# Fitting a helical minibinder to a DUF192 domain

The target, a DUF192 domain-containing protein from candidate phyla bacteria: MGLWGTILRPAAYEVRGEFVARAAPDLILVRHETLAVLGMSAMEQMAISVTPDQVDPLALKPGDQLRLAVRQDGERLVLVRIERR

The starting binder, 70 residues long: SLEEEFRDLRNYLRQFRKSSRMIVRHIIRAIREGASDEAVRRIVNALIALLEEGDRFLRGFIRRVRRLLA

This is the structural model for those sequences.
């Protein structure tokens, strides 16, 4: 009962950022946003594993503003959900 | 503060390691699978962009730490 309900996979976390490039059919680069509290904190580029079905419908272009949900799988980041903002 | 700078460096290096390793694996796979020169070039250019951002980050880090240690 409780044990089955408490076995949780790490939750996806939100990334807001800018689409940089579709490096491969299953790989995108995103530059995530950091709050620029004291000047321009550098946006960090992230490589995220995707499937074509997740990304192709959006017809992403460099510079598009994105909201993503990503999950860490070992040393890889895997896309859970993506939308253009 | 000095502590904040090194925490930021550690976080940056962790993310850089993840992204660079993923991109390099895609390059090797693309070459191994006989992808076109353009497909390989696209992935390599992604790595170069990541390296250029890393260079800018590290230069900024060095400058700020030197100021704190002065």
């Amino acid at each position: 009962m409780g044990l089955w309900g408490t076995i949780l996979r790490p939750a996806a976390y939100e990334v807001r950022g800018e689409f940089v490039a579709r490096a491969a059919p299953d790989l995108i680069l995103v530059r995530h946003e950091t709050l620029a509290v004291l000047g321009m904190s550098a946006m960090e580029q992230m490589a995220i594993s995707v499937t074509p079905d997740q990304v192709d419908p959006l017809a992403l272009k460099p510079g598009d503003q994105l909201r993503l949900a990503v999950r860490q799988d070992g040393e890889r980041l895997v896309l859970v959900r993506i939308e253009r903002r | 503060s000095l502590e904040e700078e090194f925490r930021d460096l550690r976080n940056y290096l962790r993310q850089f390691r993840k992204s660079s390793r993923m991109i390099v694996r895609h390059i090797i796979r693309a070459i191994r699978e006989g992808a076109s020169d353009e497909a390989v070039r696209r992935i390599v250019n992604a790595l170069i962009a990541l390296l250029e951002e890393g260079d800018r980050f590290l230069r900024g880090f060095i400058r700020r730490v030197r100021r704190l240690l002065a």

The site consisted mostly of target strands, with loops at their edges. Binder helix 1 lay across target A47, I48 and S49, with salt bridges to target D26 and E75 on either side. Helix 2 met target A23, A24, L29 and Q45. All structures and binding effects here are model predictions, so experiments might tell a different story.

Each candidate was made from the best design so far, the reference, and compared with it. Residues belong to the binder unless marked as the target's.

## Contacts along the two helices

The first candidate combined H26→Y and E53→Y. On helix 1, H26 had hydrogen-bonded to target D26 and rested against target L27, while E53 on helix 2 had hydrogen-bonded to target Q45. The result was a large predicted loss, and the binder could not be placed reliably. Tyrosine may be too bulky for either polar contact, but the two effects could not be separated.

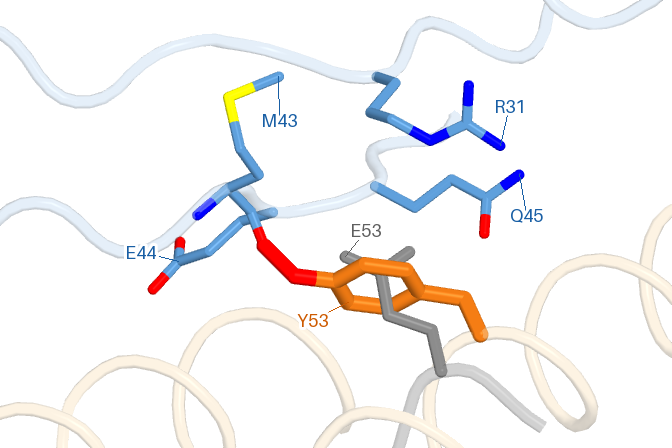
E53→Y beside target R31, M43, E44 and Q45, with the old side chain gray, the new one orange and target residues blue. These views use one predicted model apiece and draw its polar contacts as dashes; the description keeps to bonds found in a majority of the models.

R21→K changed a helix 1 residue that formed a salt bridge with target E75. Predicted affinity stayed about level. Lysine kept the bridge and lay against the same glutamate, suggesting that either positive side chain can serve here.

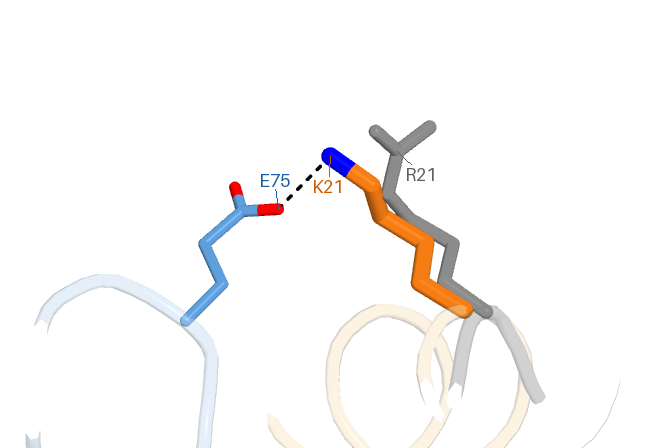
R21→K and target E75.

Next, I23→Y replaced a helix 1 side chain that sat against target A47. This was a poorer predicted binder, with an uncertain position on the target. A spot that suits compact, nonpolar isoleucine probably has little room for a ring and its hydroxyl.

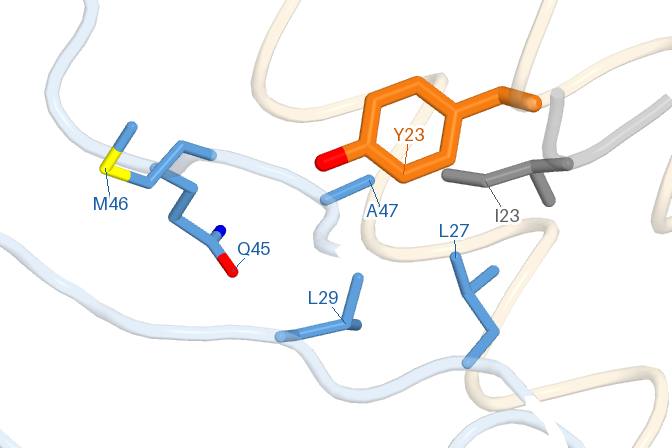
I23→Y among target L27, L29, Q45, M46 and A47.

A35→D came together with I43→V. A35, in the loop between the helices, had no lasting target contact, while I43 on helix 2 leaned on target A24. The pair was computed to be roughly neutral. D35 made no stable contact either, and the shorter valine only grazed target A23 and A24, so close packing at this edge seemed to matter little.

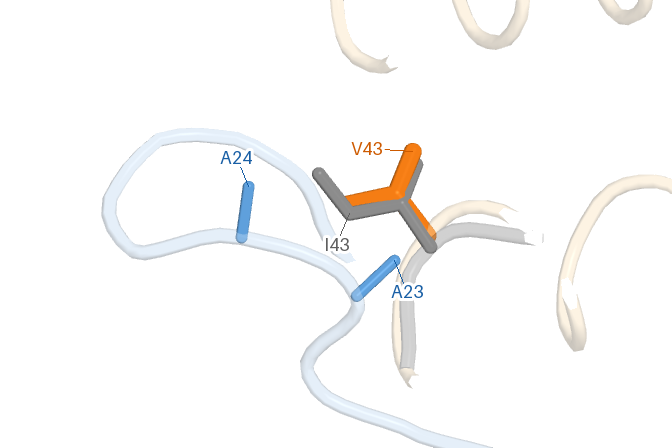
I43→V near target A23 and A24.

Further along helix 2, A46→W changed a residue nestled against target L29. Predicted affinity decreased sharply, and no dependable binding arrangement emerged. Alanine lets a helix approach a surface closely, and tryptophan probably held the two apart.

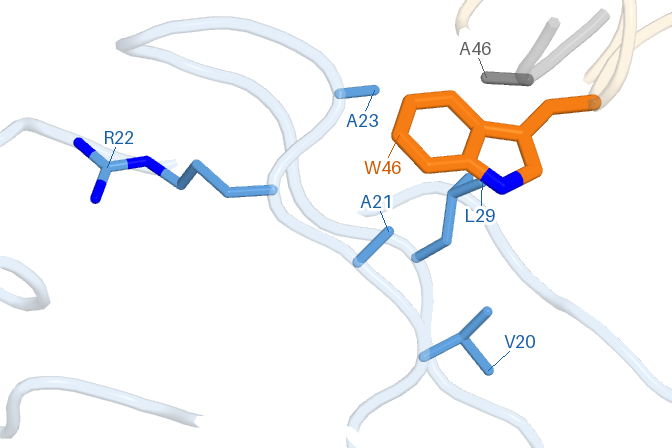
A46→W with target V20, A21, R22, A23 and L29.

R29→N and E53→M altered the partners of two target residues: R29 on helix 1 had a salt bridge with target D26, and E53 its hydrogen bond with target Q45. The combination was computed to be unfavorable, and the binder's placement was unclear. Asparagine lacks the charge and methionine is a poor hydrogen-bonding partner, so either could have contributed.

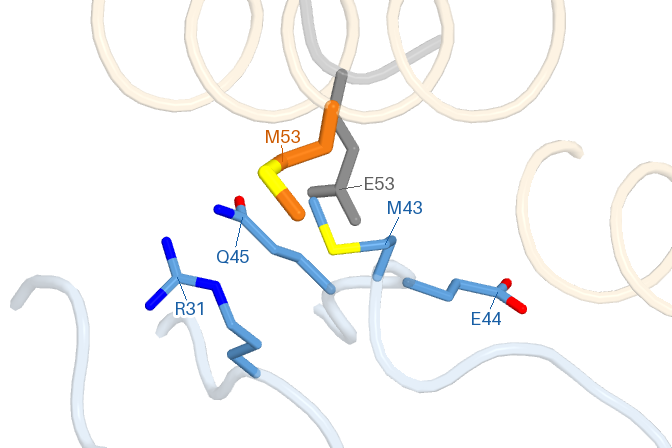
E53→M beside target R31, M43, E44 and Q45.

R25→D reversed the charge of a helix 1 residue that only brushed target R76. Predicted binding hardly moved. The aspartate made no persistent contact, consistent with a position on the fringe of the site.

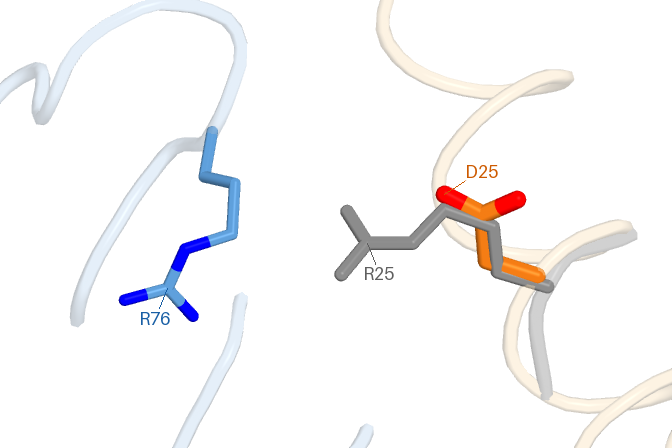
R25→D and target R76.

Another candidate paired S19→M with H26→M. S19 on helix 1 had hydrogen-bonded to the backbone of target A47, and H26 had touched target D26 and L27. This was a much poorer predicted binder, with no well-defined bound position. Methionine is ill suited to replace either hydrogen bond and needs more space than serine, though the share of each change was unknown.

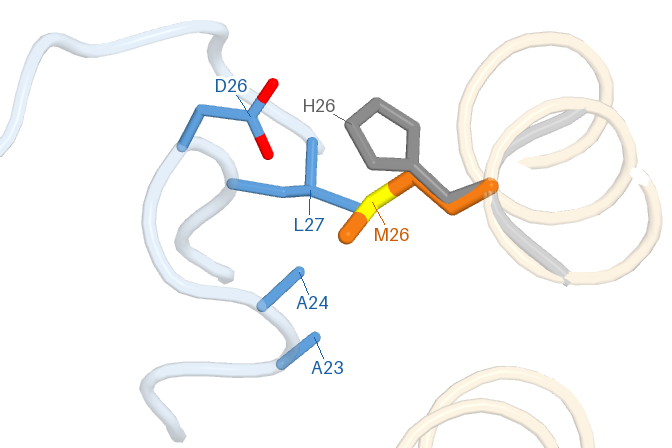
H26→M near target A23, A24, D26 and L27, with the variant laid onto the earlier design's pose.

R25→W and E53→I put hydrophobic residues in place of the light touch on target R76 and the hydrogen bond to target Q45. A predicted loss followed, and the binding geometry was uncertain. Position 25 had tolerated aspartate, which cast some suspicion on E53→I, but tryptophan's bulk could have caused trouble of its own.

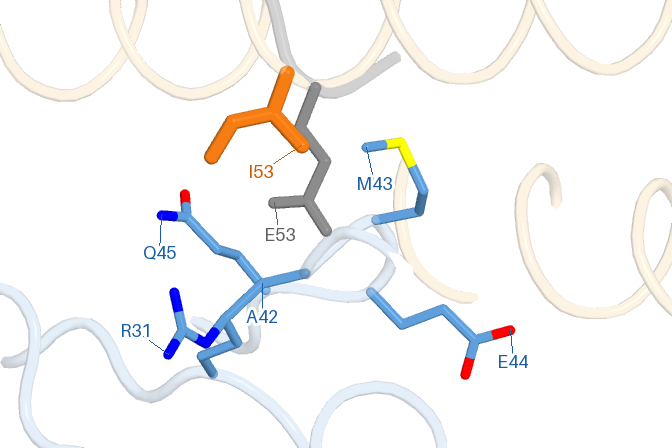
E53→I with target R31, A42, M43, E44 and Q45.

## Charged residues around the rim

R29→Y, on its own, replaced the arginine paired with target D26. Predicted affinity was essentially unchanged, although the tyrosine found no regular partner. The salt bridge therefore looked dispensable, perhaps because exposed charges are already well satisfied by water. This hinted that E53→M had mattered in the earlier pair, though asparagine was never tested alone.

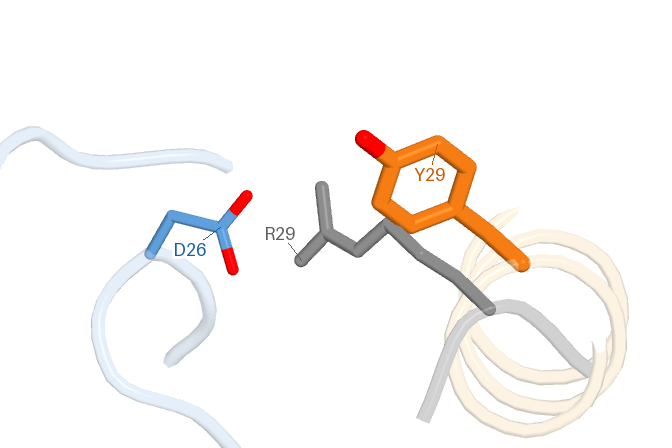
R29→Y and target D26.

R17→N changed the other helix 1 arginine bridging to target E75. There was no clear predicted gain or loss. Asparagine made no lasting contact, but R25 picked up a salt bridge to target E75 and may have compensated.

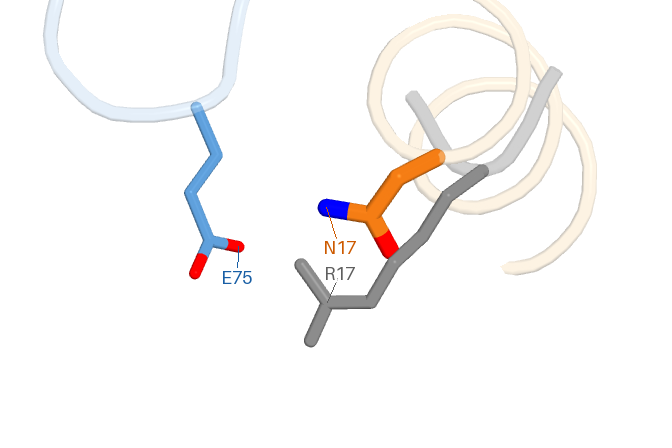
R17→N and target E75.

On helix 2, R42→E reversed the charge of a side chain lying against target A23. Predicted affinity decreased, and the binder had no trustworthy placement. Arginine's long stem may cover that alanine better than glutamate can, but this modest contact did not clearly explain the result.

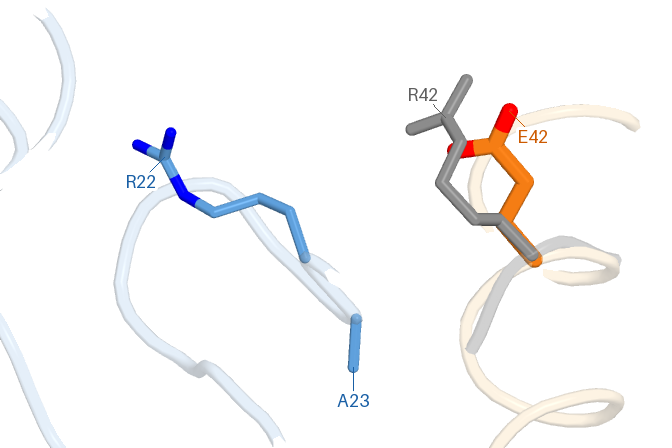
R42→E near target R22 and A23.

## The middle of helix 1 and target Q45

S19→K replaced the serine bonded to the backbone of target A47. It was computed to be strongly unfavorable, leaving the complex poorly defined. A long, charged side chain probably cannot fit where a small hydroxyl reaches the target's main chain. The same crowding could account for the earlier candidate containing S19→M.

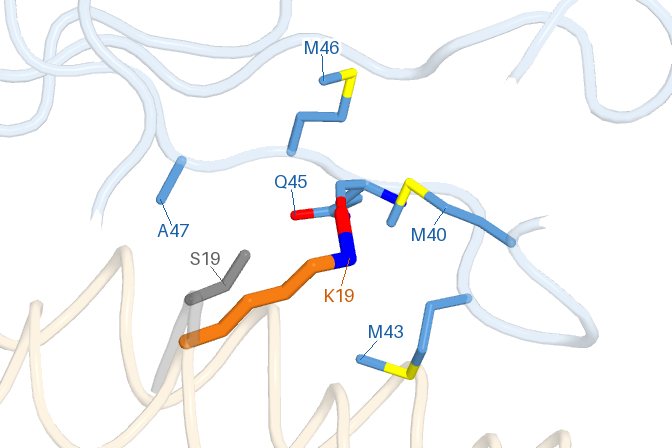
S19→K among target M40, M43, Q45, M46 and A47.

M22→R was combined with E53→D. M22 had spread across target A47, I48, S49 and R76, while E53 reached target Q45. The predicted loss was large, and no reliable fit was found. Arginine would bring a positive charge into a packed patch beside target R76, and aspartate might fall short of target Q45. Neither explanation was tested separately.

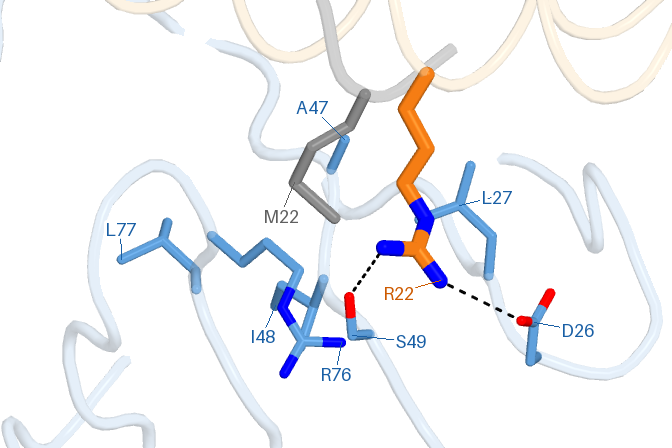
M22→R with target D26, L27, A47, I48, S49, R76 and L77.

Q15→Y accompanied a second use of E53→Y. Q15 on helix 1 had no consistent target contact, whereas E53 had its bond to target Q45. This made a poorer predicted binder, again without a secure position. Every candidate that replaced E53 had fallen behind, suggesting that the glutamate mattered, although each also carried another change.

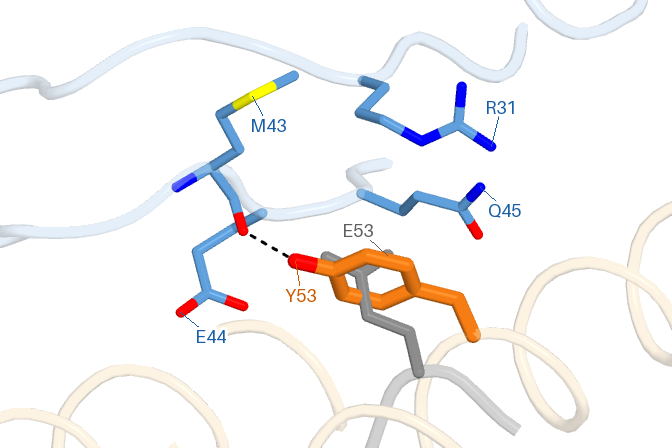
E53→Y next to target R31, M43, E44 and Q45.

## The first half of helix 1

Q15→D and K18→Q came as a pair. Q15 had no regular partner, while K18 hydrogen-bonded to target Q72 and lay against target E75. Predicted affinity increased greatly, and this candidate became the reference.

Q18 kept the bond to target Q72 but gave up the contact with target E75. D15 lightly touched A42 and M43 in a target loop, and E53 gained contact with target M43. A short carboxylate can accept hydrogen bonds from a loop's backbone, while glutamine preserves a polar contact without lysine's charge. The binder may thus have settled closer to the loop, but neither change could be credited alone.

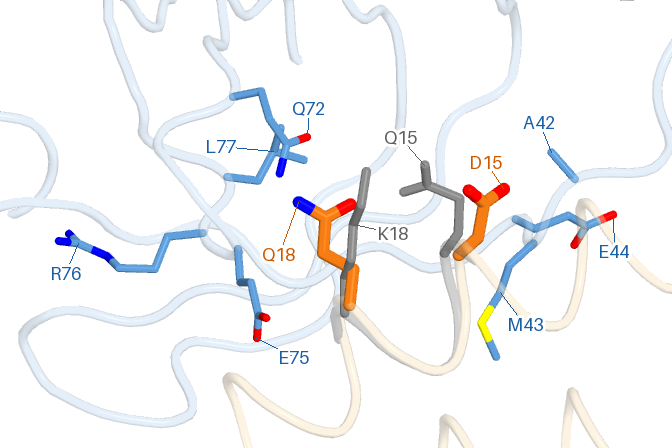
K18→Q and Q15→D with target A42, M43, E44, Q72, E75, R76 and L77.

With both changes carried forward, E3→R reversed a charge near the start of helix 1, where the glutamate had no stable target contact. The result was a predicted gain, and this candidate became the reference. R3 made no stable contact either. Elsewhere, D15 gained a hydrogen bond to the backbone of target M43, and M22 lost a contact with target L77. An indirect effect on the helix or on overall charge is possible, but the contacts did not establish a cause.

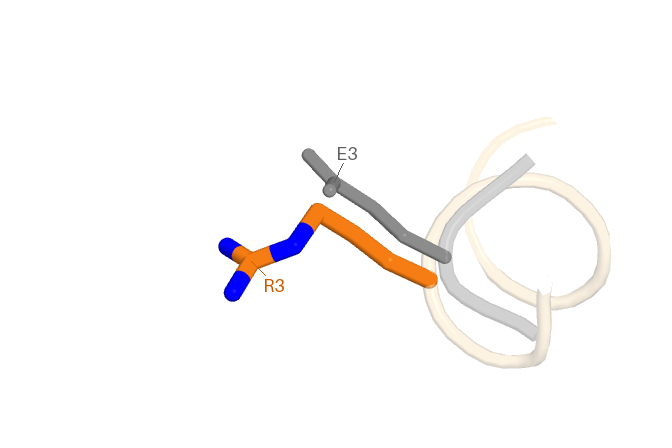
E3→R, with no target residue close enough to be drawn.

## The complete interface

The best design carried E3→R, Q15→D and K18→Q: SLREEFRDLRNYLRDFRQSSRMIVRHIIRAIREGASDEAVRRIVNALIALLEEGDRFLRGFIRRVRRLLA

It was a far better predicted binder than the starting design, with a confidently modelled interface. D15 hydrogen-bonded to target S41 and to the backbone of target A42 and M43. Y12, F16, L50 and E53 gathered around target M43. E53 also hydrogen-bonded to target Q45 and to the backbone of target E44 and Q45, despite lying near the like charge of target E44.

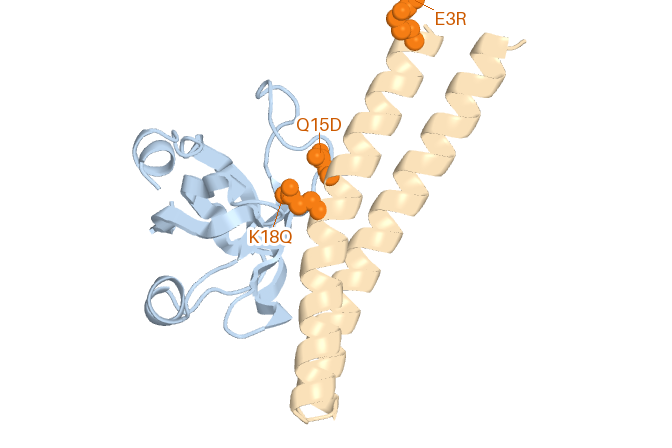
The final complex, with the target pale blue, the binder pale orange and side chains that differ from the start as orange spheres.

## What this target wants from a binder

The predictions favor a close fit against the target's strands: a small hydrogen-bonding serine at binder position 19, a compact hydrophobic residue at 23 and a small one at 46. They also support keeping M22 over target A47 to S49, H26 by target D26 and E53 at target Q45, though these three were only changed in pairs.

Beyond that core, the favored design pairs aspartate at 15, facing the target's S41 to M43 loop, with glutamine at 18, facing target Q72. Nonpolar side chains cover target M43, and arginine is preferred to glutamate at positions 3 and 42. The rim is more forgiving: lysine served at 21, and the salt bridges from 17 and 29 could each be given up at little predicted cost.

The main things to avoid are bulky side chains at 23 and 46, a long or charged one at 19 and, more tentatively, trading the hydrogen bonds at 26 and 53 for hydrophobic bulk.